# Substitutions in an antibody Fv directed at a PilZ domain-containing protein

The target was a PilZ domain-containing protein from Gammaproteobacteria: MALSMGGNSIINVSIPNKNILYASYMPFVTDGGLFVRTNKKHNLGDEVFLLIDLIDEEEKIPVTGKVVWISPVNQGSRVQGVGIQFSPADSAKAKEKVLKYLAGLLEGNTQPTFTM

The starting Fv, numbered sequentially along each chain, was: VH: EVQLQQSGPELVQPGASVKISCKTSGYISIFDFIHWVKQSHGKSLEWIGGIWLNIGKTSYKQSFKDKATLTVDKSSSTAYMELNSLTSEDSAVYYCATDWYLYWGQGTLVTVSA VL: DILLTQSPAILSVSPGERVSFSCRASQSIKKYLHWFQQRINGSPRLLIEYSDQLQSGIPSRFSGSGSGTDFTLTINSVESEDIADYYCQQLKSERDTFGSGTKLEIK

Folding the sequences together gives this model.
Amino acid sequence: MALSMGGNSIINVSIPNKNILYASYMPFVTDGGLFVRTNKKHNLGDEVFLLIDLIDEEEKIPVTGKVVWISPVNQGSRVQGVGIQFSPADSAKAKEKVLKYLAGLLEGNTQPTFTM
Amino acid sequence: EVQLQQSGPELVQPGASVKISCKTSGYISIFDFIHWVKQSHGKSLEWIGGIWLNIGKTSYKQSFKDKATLTVDKSSSTAYMELNSLTSEDSAVYYCATDWYLYWGQGTLVTVSA
Amino acid sequence: DILLTQSPAILSVSPGERVSFSCRASQSIKKYLHWFQQRINGSPRLLIEYSDQLQSGIPSRFSGSGSGTDFTLTINSVESEDIADYYCQQLKSERDTFGSGTKLEIK
């Protein structure tokens, strides 16, 4: 059960395959992070609870984190969302799950940007 | 806006090869994987494979593994698909598409003359 | 590979009618099914992600439902601009697959 009194503190994240996981994972963020597509408003520093439905994992993965990046809204982009930094307490487990599916792909060394 | 610009139509002989380009541009932040999709006239869409632009790693549908070769020029953000040993069965429109299939190229018609 | 079976191949309806498109997967894909519209001479256009999440800019007359193996796309009141082919797509595996498509015609 989330710490909040409502479902708005829980963000359900669907990541069905490796290419979407790769596009979502933020290795350059301290403790790692995840880009989450959403049109809901958030503020930098907001604490969130992610419930991640990941690829072949039988159970959803609960991860706490905070908003560290917000996509620009004024560019007409259909890719709107927020960057969530994993909490230190959940970082190791989250990274382990990511690496299970992305080993080898992260060796590319080019960091993505979320702006032009 | 993100845009995928594909190379123009190709008319080729059986047995030849063709190389199709897909140049990405626009407000790119998180797109890295390019899907390739075949659509034969009057038929459904068929996933061929895809490529991660940053590292050039590929994934193919088994039936296309010996037909298609996916490459990338990272400096120009351009993905390529080469189709070899063409037959009339390869005549189709070929599309590229981004992560989440949010943006699609305009398609490239390949016609293999009998 | 996961096979998607769409039925029927052709739907003929009058304007204003409600129409439903069926897509069946050969094995469970949870909710990882997307719907696309393709008008004549156009590229595919994403309508619905993850079974029931309507894309921004798509009219509210479109909706989706289902999970597991049976999925439905519905147009509540068909308009002439909806004449197109409709495809379902699964993203459960790295080798995405598309259904055979359903052509929507207006009588």

All structures and binding outcomes described here were predicted, not measured.

## Heavy-chain p.Ser29Phe, p.Phe33Tyr and p.Asp99Gly

Heavy-chain Ser29 grazed target Pro112 to Thr115, Phe33 packed against target Asn19, and Asp99 brushed Asn19 and Ala23. If these substitutions were made, binding would probably be compromised. Phe29 reached target Met26, Phe35 and Phe114, and Tyr33 hydrogen-bonded to Asn19, but heavy-chain His35 lost its own bond to that residue, which may have offset the gains.

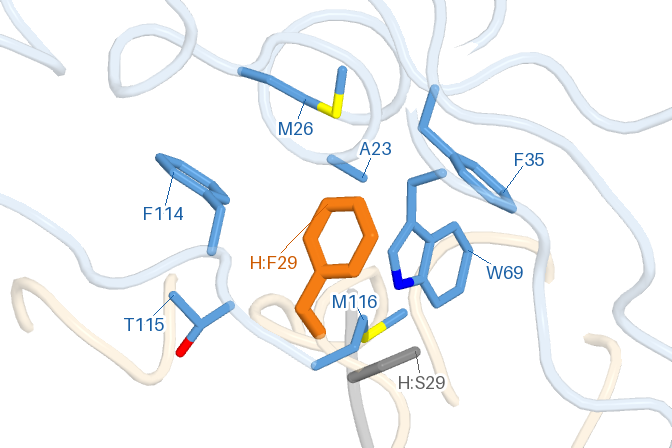
Heavy-chain p.Ser29Phe near target Met26, Phe35 and Phe114, with the old side chain gray, the new one orange and the target blue. Throughout, dashed lines are the polar contacts of just the one model drawn; the text goes by what most predictions agree on, which may be fewer bonds.

## Heavy-chain p.Ile55Phe and p.Trp100Arg, light-chain p.Tyr32Pro

Heavy-chain Ile55 touched target Leu105, and Trp100 lay against target Ile20, Ala23 and Arg37. Light-chain Tyr32 contacted target Ser14, Pro16 and Asp53. The predicted effect was a severe impairment. No reliable pose emerged; possible causes included losing two interface aromatics and placing a positive charge beside target Arg37.

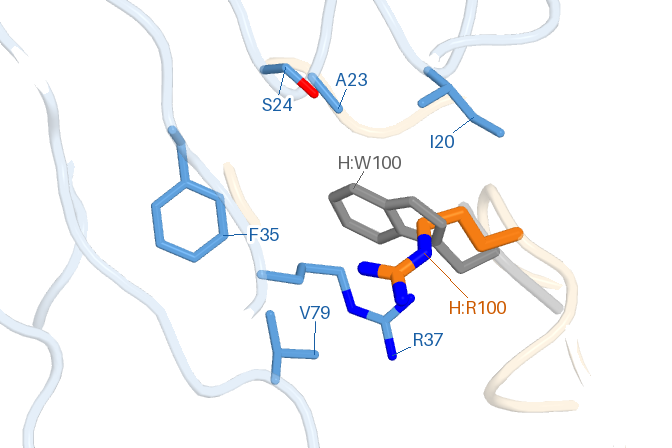
Heavy-chain p.Trp100Arg, overlaid on the earlier pose, near target Ile20, Ala23 and Arg37.

## Heavy-chain p.Leu102Ile and p.Tyr103His

In CDR-H3, Leu102 packed against target Arg37 and Tyr103 against target Arg78. The model marked this variant as binding worse. The pose shifted, Ile102 only grazed Arg37 and His103 had no stable partner, suggesting that the original shapes covered the long arginine side chains better.

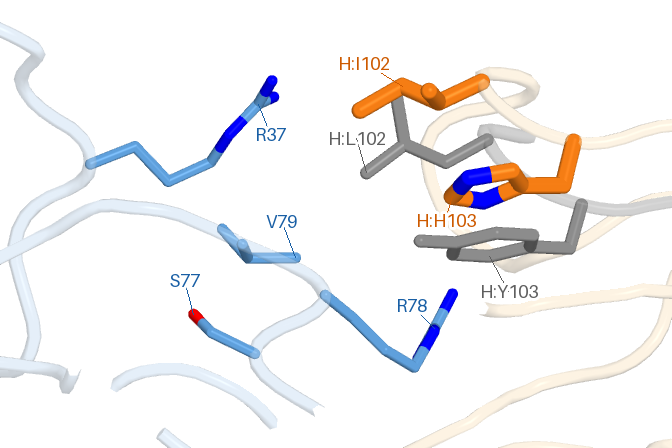
Heavy-chain p.Leu102Ile and p.Tyr103His near target Arg37 and Arg78.

## Light-chain p.Glu49Val and p.Gln55Asn

Light-chain framework Glu49 formed a salt bridge with target Arg37, which light-chain Gln55 barely reached. The pair was predicted to be strongly unfavorable. No dependable pose remained, plausibly because valine could not balance the arginine's charge.

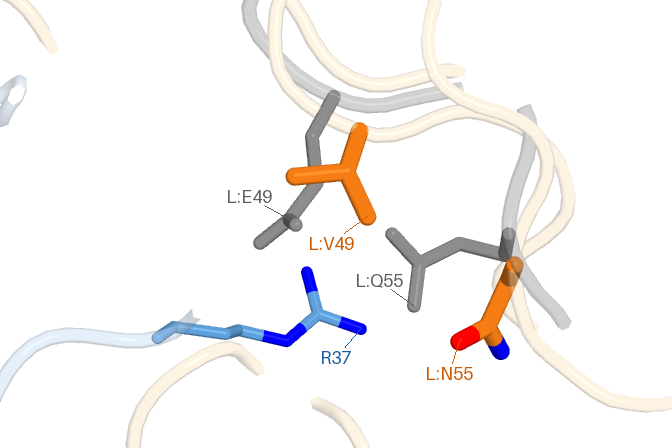
Light-chain p.Glu49Val and p.Gln55Asn near target Arg37.

## Heavy-chain p.Phe33Tyr, light-chain p.Tyr32Phe and p.Glu94Asp

Heavy-chain Phe33 rested on target Asn19. Light-chain Tyr32 hydrogen-bonded to target Asp53, and Glu94 paired with target Lys18. This combination tended to improve modelled binding and became the running best. In a shifted pose, Phe32 packed against target Pro16, Asp53 and Ile55, Asp94 bonded to the Lys18 backbone, and Tyr33 barely met Asn19. Nonpolar packing may have suited the Pro16–Ile55 surface, although no substitution was isolated.

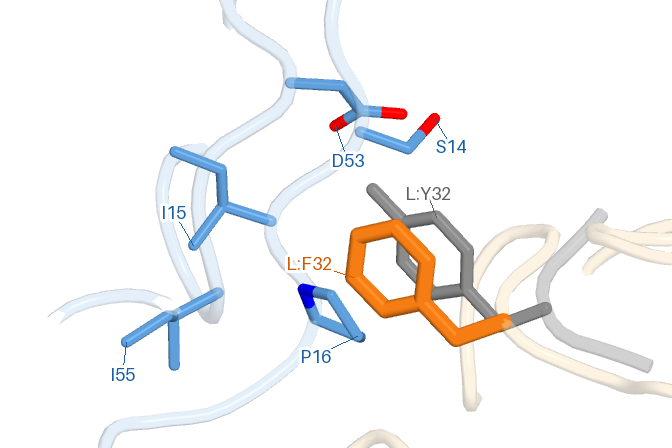
Light-chain p.Tyr32Phe near target Pro16, Asp53 and Ile55.

## Heavy-chain p.Tyr27Ile and p.Tyr33Leu

Heavy-chain Tyr27 packed against target Pro72 and Arg78, while Tyr33 grazed target Asn19. With these substitutions, binding would probably be about the same, and they were not kept. Both new residues made only marginal contacts, implying that neither ring was essential.

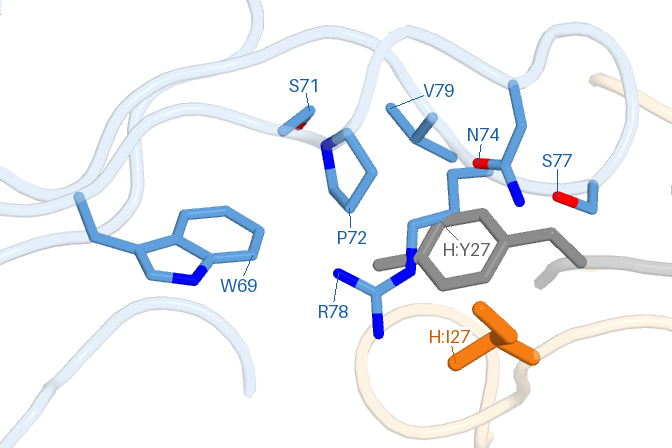
Heavy-chain p.Tyr27Ile near target Pro72, Ser77 and Arg78.

## Heavy-chain p.Asn54Asp, light-chain p.Ser93Asn

Heavy-chain Asn54 lacked a stable contact, and light-chain Ser93 brushed target Asn17. The result was a probable improvement, and both were carried forward. As the pose shifted, Asn93 hydrogen-bonded to target Asp56 and, backbone to backbone, to Pro16, while Asp54 grazed target Tyr22 and Asn109. The added hydrogen bonds offered a plausible explanation.

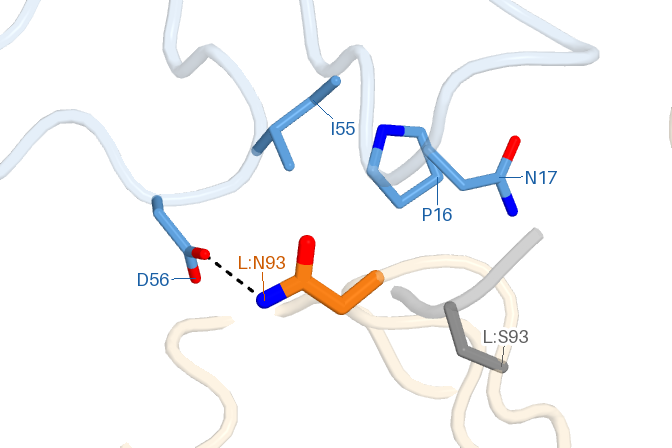
Light-chain p.Ser93Asn near target Pro16, Asn17 and Asp56.

## Heavy-chain p.Ile30Pro and p.Asp32Leu, light-chain p.Phe32Tyr

Heavy-chain Ile30 packed against target Val79 and Phe114, and Asp32 against target Tyr22. Light-chain Phe32 covered target Ser14 to Pro16, Asp53 and Ile55. The variant was predicted to bind far worse. Pro30 lost steady contact, Leu32 only grazed target Arg78, and Tyr32 traded much of the packing for hydrogen bonds to Asp53 and the Ile55 backbone. Reduced hydrophobic contact on both chains may have been responsible.

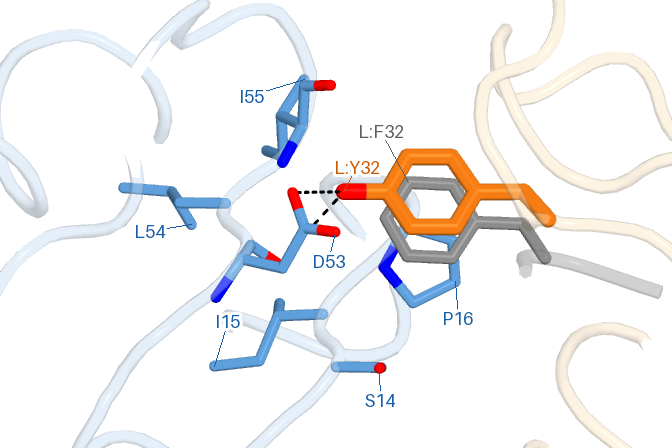
Light-chain p.Phe32Tyr near target Pro16, Asp53 and Ile55.

## Heavy-chain p.Ser29Pro, p.Phe31Arg and p.Asp99Asn

Heavy-chain Ser29 and Asp99 barely reached target Thr113 and Ala23, respectively, while Phe31 packed against target Val79. The prediction was favorable, and this variant became the running best. Pro29 settled against target Phe35, Trp69 and Val79, Arg31 packed against and hydrogen-bonded to target Tyr22, and Asn99 remained peripheral. Proline's compact ring may have fitted this hydrophobic patch while stiffening CDR-H1, though its share of the gain was unknown.

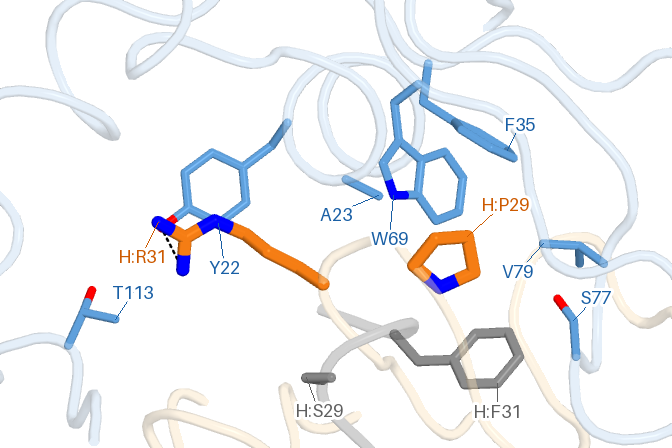
Heavy-chain p.Ser29Pro and p.Phe31Arg near target Tyr22, Phe35, Trp69 and Val79.

## Heavy-chain p.Tyr27His, light-chain p.Lys30Ile and p.Gln55Glu

Heavy-chain Tyr27 lay against target Trp69, Pro72 and Ser77. Light-chain Lys30 formed a salt bridge with target Asp53 and bonded to the Ile55 and Glu57 backbones, while Gln55 grazed target Arg37. Together, the substitutions greatly worsened modelled binding. Glu55 gained a salt bridge to Arg37, but His27 and Ile30 barely reached the target. Losing the lysine's polar network was a likely cost.

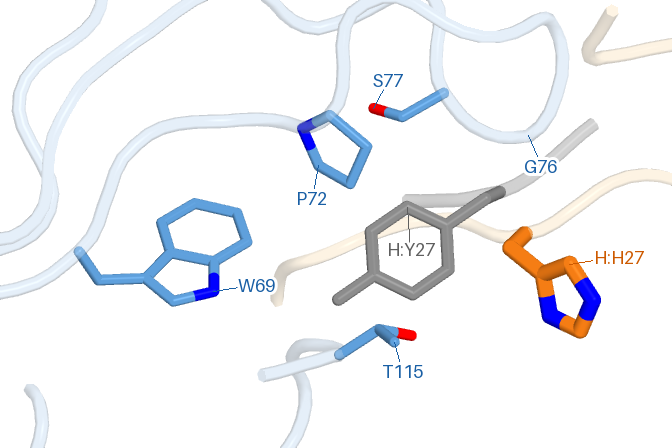
Heavy-chain p.Tyr27His near target Trp69, Pro72 and Ser77.

## Heavy-chain p.Ile30Val, light-chain p.Asp94Glu

Heavy-chain Ile30 packed against target Ala23 and Phe35, and light-chain Asp94 bonded to the backbone of target Lys18 and Asn19. These changes would probably leave binding much as it was, so the running best stood. Val30 kept both partners and Glu94 lost only the Asn19 bond, consistent with tolerance of similar side chains.

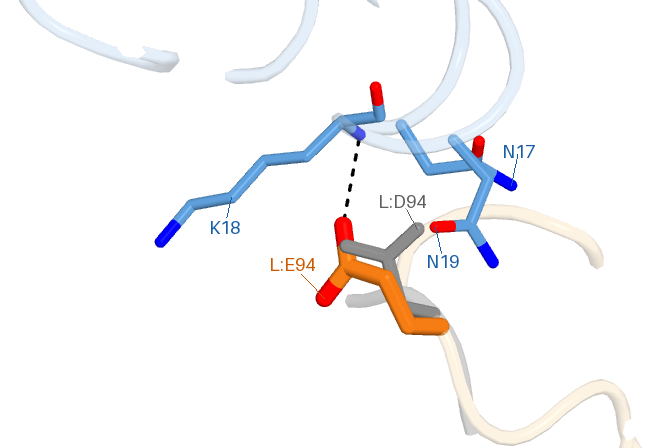
Light-chain p.Asp94Glu near target Asn17, Lys18 and Asn19.

## Heavy-chain p.Arg31Ile, light-chain p.Lys92Met and p.Asp94Ser

Heavy-chain Arg31 bonded to target Tyr22, light-chain Lys92 paired with target Asp56, and light-chain Asp94 engaged target Asn17 to Asn19. A large impairment was predicted. No credible pose was found, perhaps because three charged anchors were removed at once.

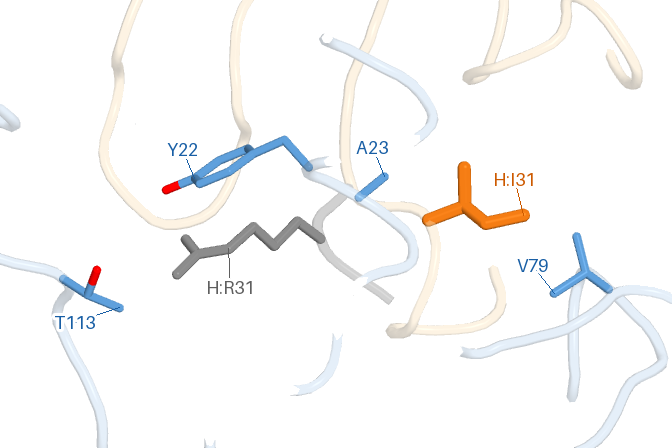
Heavy-chain p.Arg31Ile, overlaid on the earlier pose, near target Tyr22 and Ala23.

## Heavy-chain p.Ile28Tyr, light-chain p.Lys30Tyr and p.Tyr50Trp

Heavy-chain Ile28 touched target Arg78. Light-chain Lys30 paired with target Asp53, and Tyr50 covered target Ser14 and Pro16. The model marked this variant as binding far worse. Tyr28 and Trp50 kept their partners, whereas Tyr30 hydrogen-bonded to Asp53 without the salt bridge or backbone bonds, again suggesting that the lysine mattered.

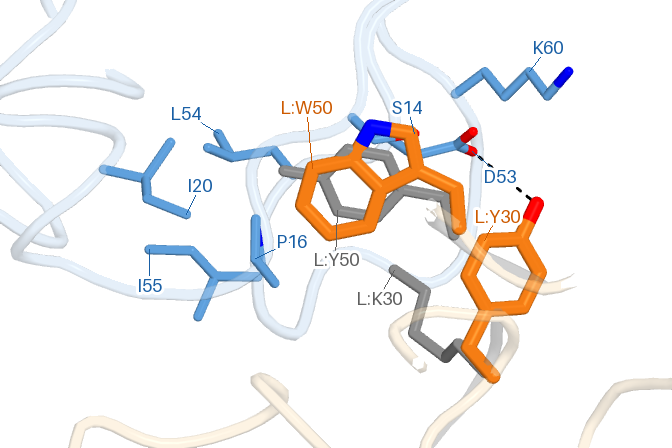
Light-chain p.Lys30Tyr and p.Tyr50Trp near target Ser14, Pro16 and Asp53.

## Heavy-chain p.Tyr27Thr and p.Gly56Ser, light-chain p.Tyr50Trp

Heavy-chain Tyr27 engaged target Trp69, Pro72 and Gly76 to Arg78, while Gly56 had no stable partner. Light-chain Tyr50 covered target Ser14 and Pro16. No appreciable effect was predicted, and the variant was set aside. Thr27 and Ser56 made no steady contact, and Trp50 preserved the packing. Tyr27 thus appeared dispensable despite its many contacts, and Trp50 seemed unlikely to explain the preceding loss.

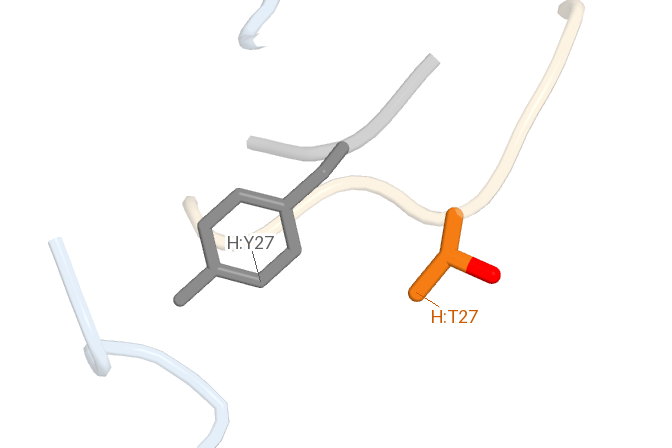
Heavy-chain p.Tyr27Thr, with the old binder overlaid on the new pose and no target residue near enough to draw.

## Heavy-chain p.Asp32Leu, light-chain p.Phe32Tyr

Heavy-chain Asp32 by now formed a salt bridge with target Arg78, and light-chain Phe32 packed against target Ile15, Pro16, Asp53 and Ile55. This pair tended to worsen predicted binding. Leu32 lost contact, while Tyr32 bonded to Asp53 but left both isoleucines. Either the lost charge pair or the reduced packing could have accounted for this.

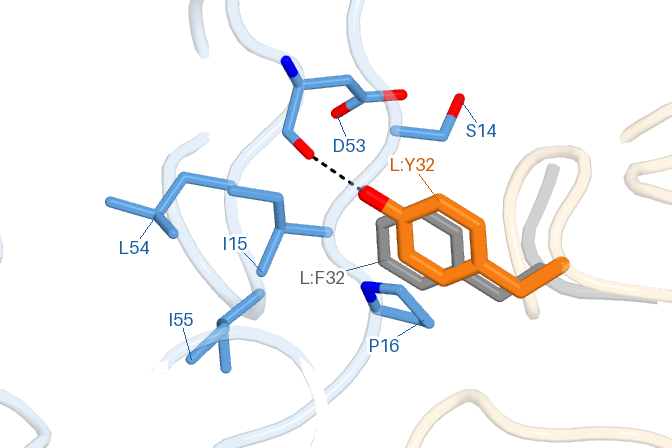
Light-chain p.Phe32Tyr near target Ile15, Pro16, Asp53 and Ile55.

## Heavy-chain p.Tyr27Phe, p.Asp32Leu and p.Trp100Val

Heavy-chain Tyr27 lay against target Trp69, Pro72 and Ser77, Asp32 paired with target Arg78, and Trp100 spanned target Ile20, Phe35, Arg37 and Val79. With these substitutions, binding would probably be weakened. Phe27 and Leu32 made no stable contact, and Val100 reached only Ile20, apparently too small to bridge the patch.

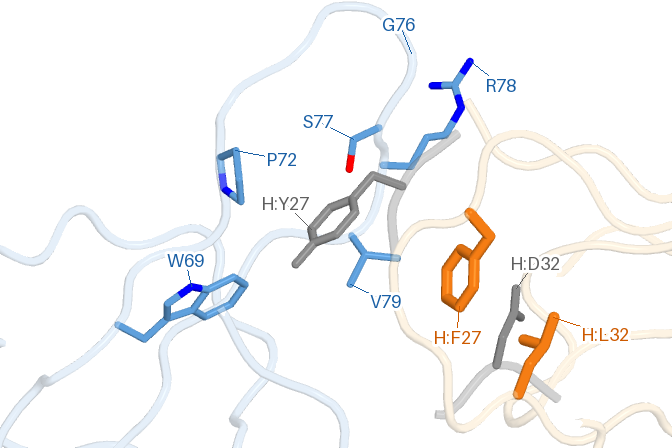
Heavy-chain p.Tyr27Phe and p.Asp32Leu near target Trp69, Pro72 and Arg78.

## The resulting design

The best design carried heavy-chain p.Ser29Pro, p.Phe31Arg, p.Phe33Tyr, p.Asn54Asp and p.Asp99Asn with light-chain p.Tyr32Phe, p.Ser93Asn and p.Glu94Asp. It was predicted to bind far better than the starting Fv, through a confidently modelled interface.

Its sequence was: VH: EVQLQQSGPELVQPGASVKISCKTSGYIPIRDYIHWVKQSHGKSLEWIGGIWLDIGKTSYKQSFKDKATLTVDKSSSTAYMELNSLTSEDSAVYYCATNWYLYWGQGTLVTVSA VL: DILLTQSPAILSVSPGERVSFSCRASQSIKKFLHWFQQRINGSPRLLIEYSDQLQSGIPSRFSGSGSGTDFTLTINSVESEDIADYYCQQLKNDRDTFGSGTKLEIK

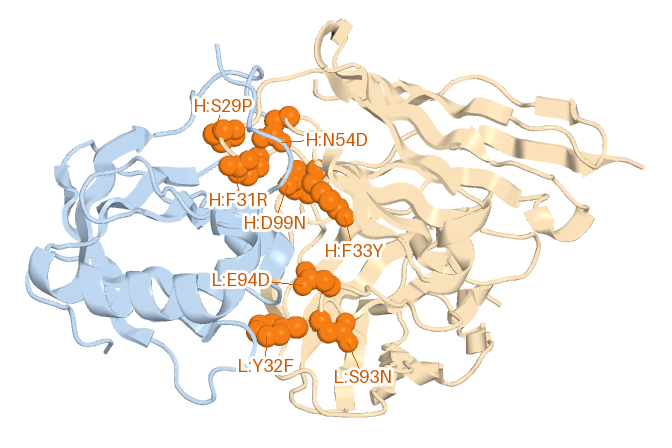
The whole final complex, with the target pale blue, the binder pale orange and side chains differing from the start as orange spheres.

Although no substitution was tested alone, the predictions favored hydrophobic cover of two target surfaces. Heavy-chain Pro29, an aliphatic residue at 30 and the large Trp100 covered the patch around target Phe35 and Val79. Light-chain Phe32 and an aromatic residue at 50 covered the surface around target Pro16.

They also favored complementary charges: light-chain Lys30 and Lys92 against target Asp53 and Asp56, light-chain Glu49 against target Arg37, and heavy-chain Asp32 against target Arg78. Heavy-chain Leu102 and Tyr103 packed against those arginines, heavy-chain Arg31 bonded to target Tyr22, and an acidic residue at light-chain 94 held the target Lys18 backbone.

Heavy-chain positions 27 and 33 appeared more permissive. The changes to avoid, on these predictions, were neutralizing the salt-bridging residues, replacing heavy-chain Trp100 with a small or positive side chain, and restoring the hydroxyl at light-chain position 32.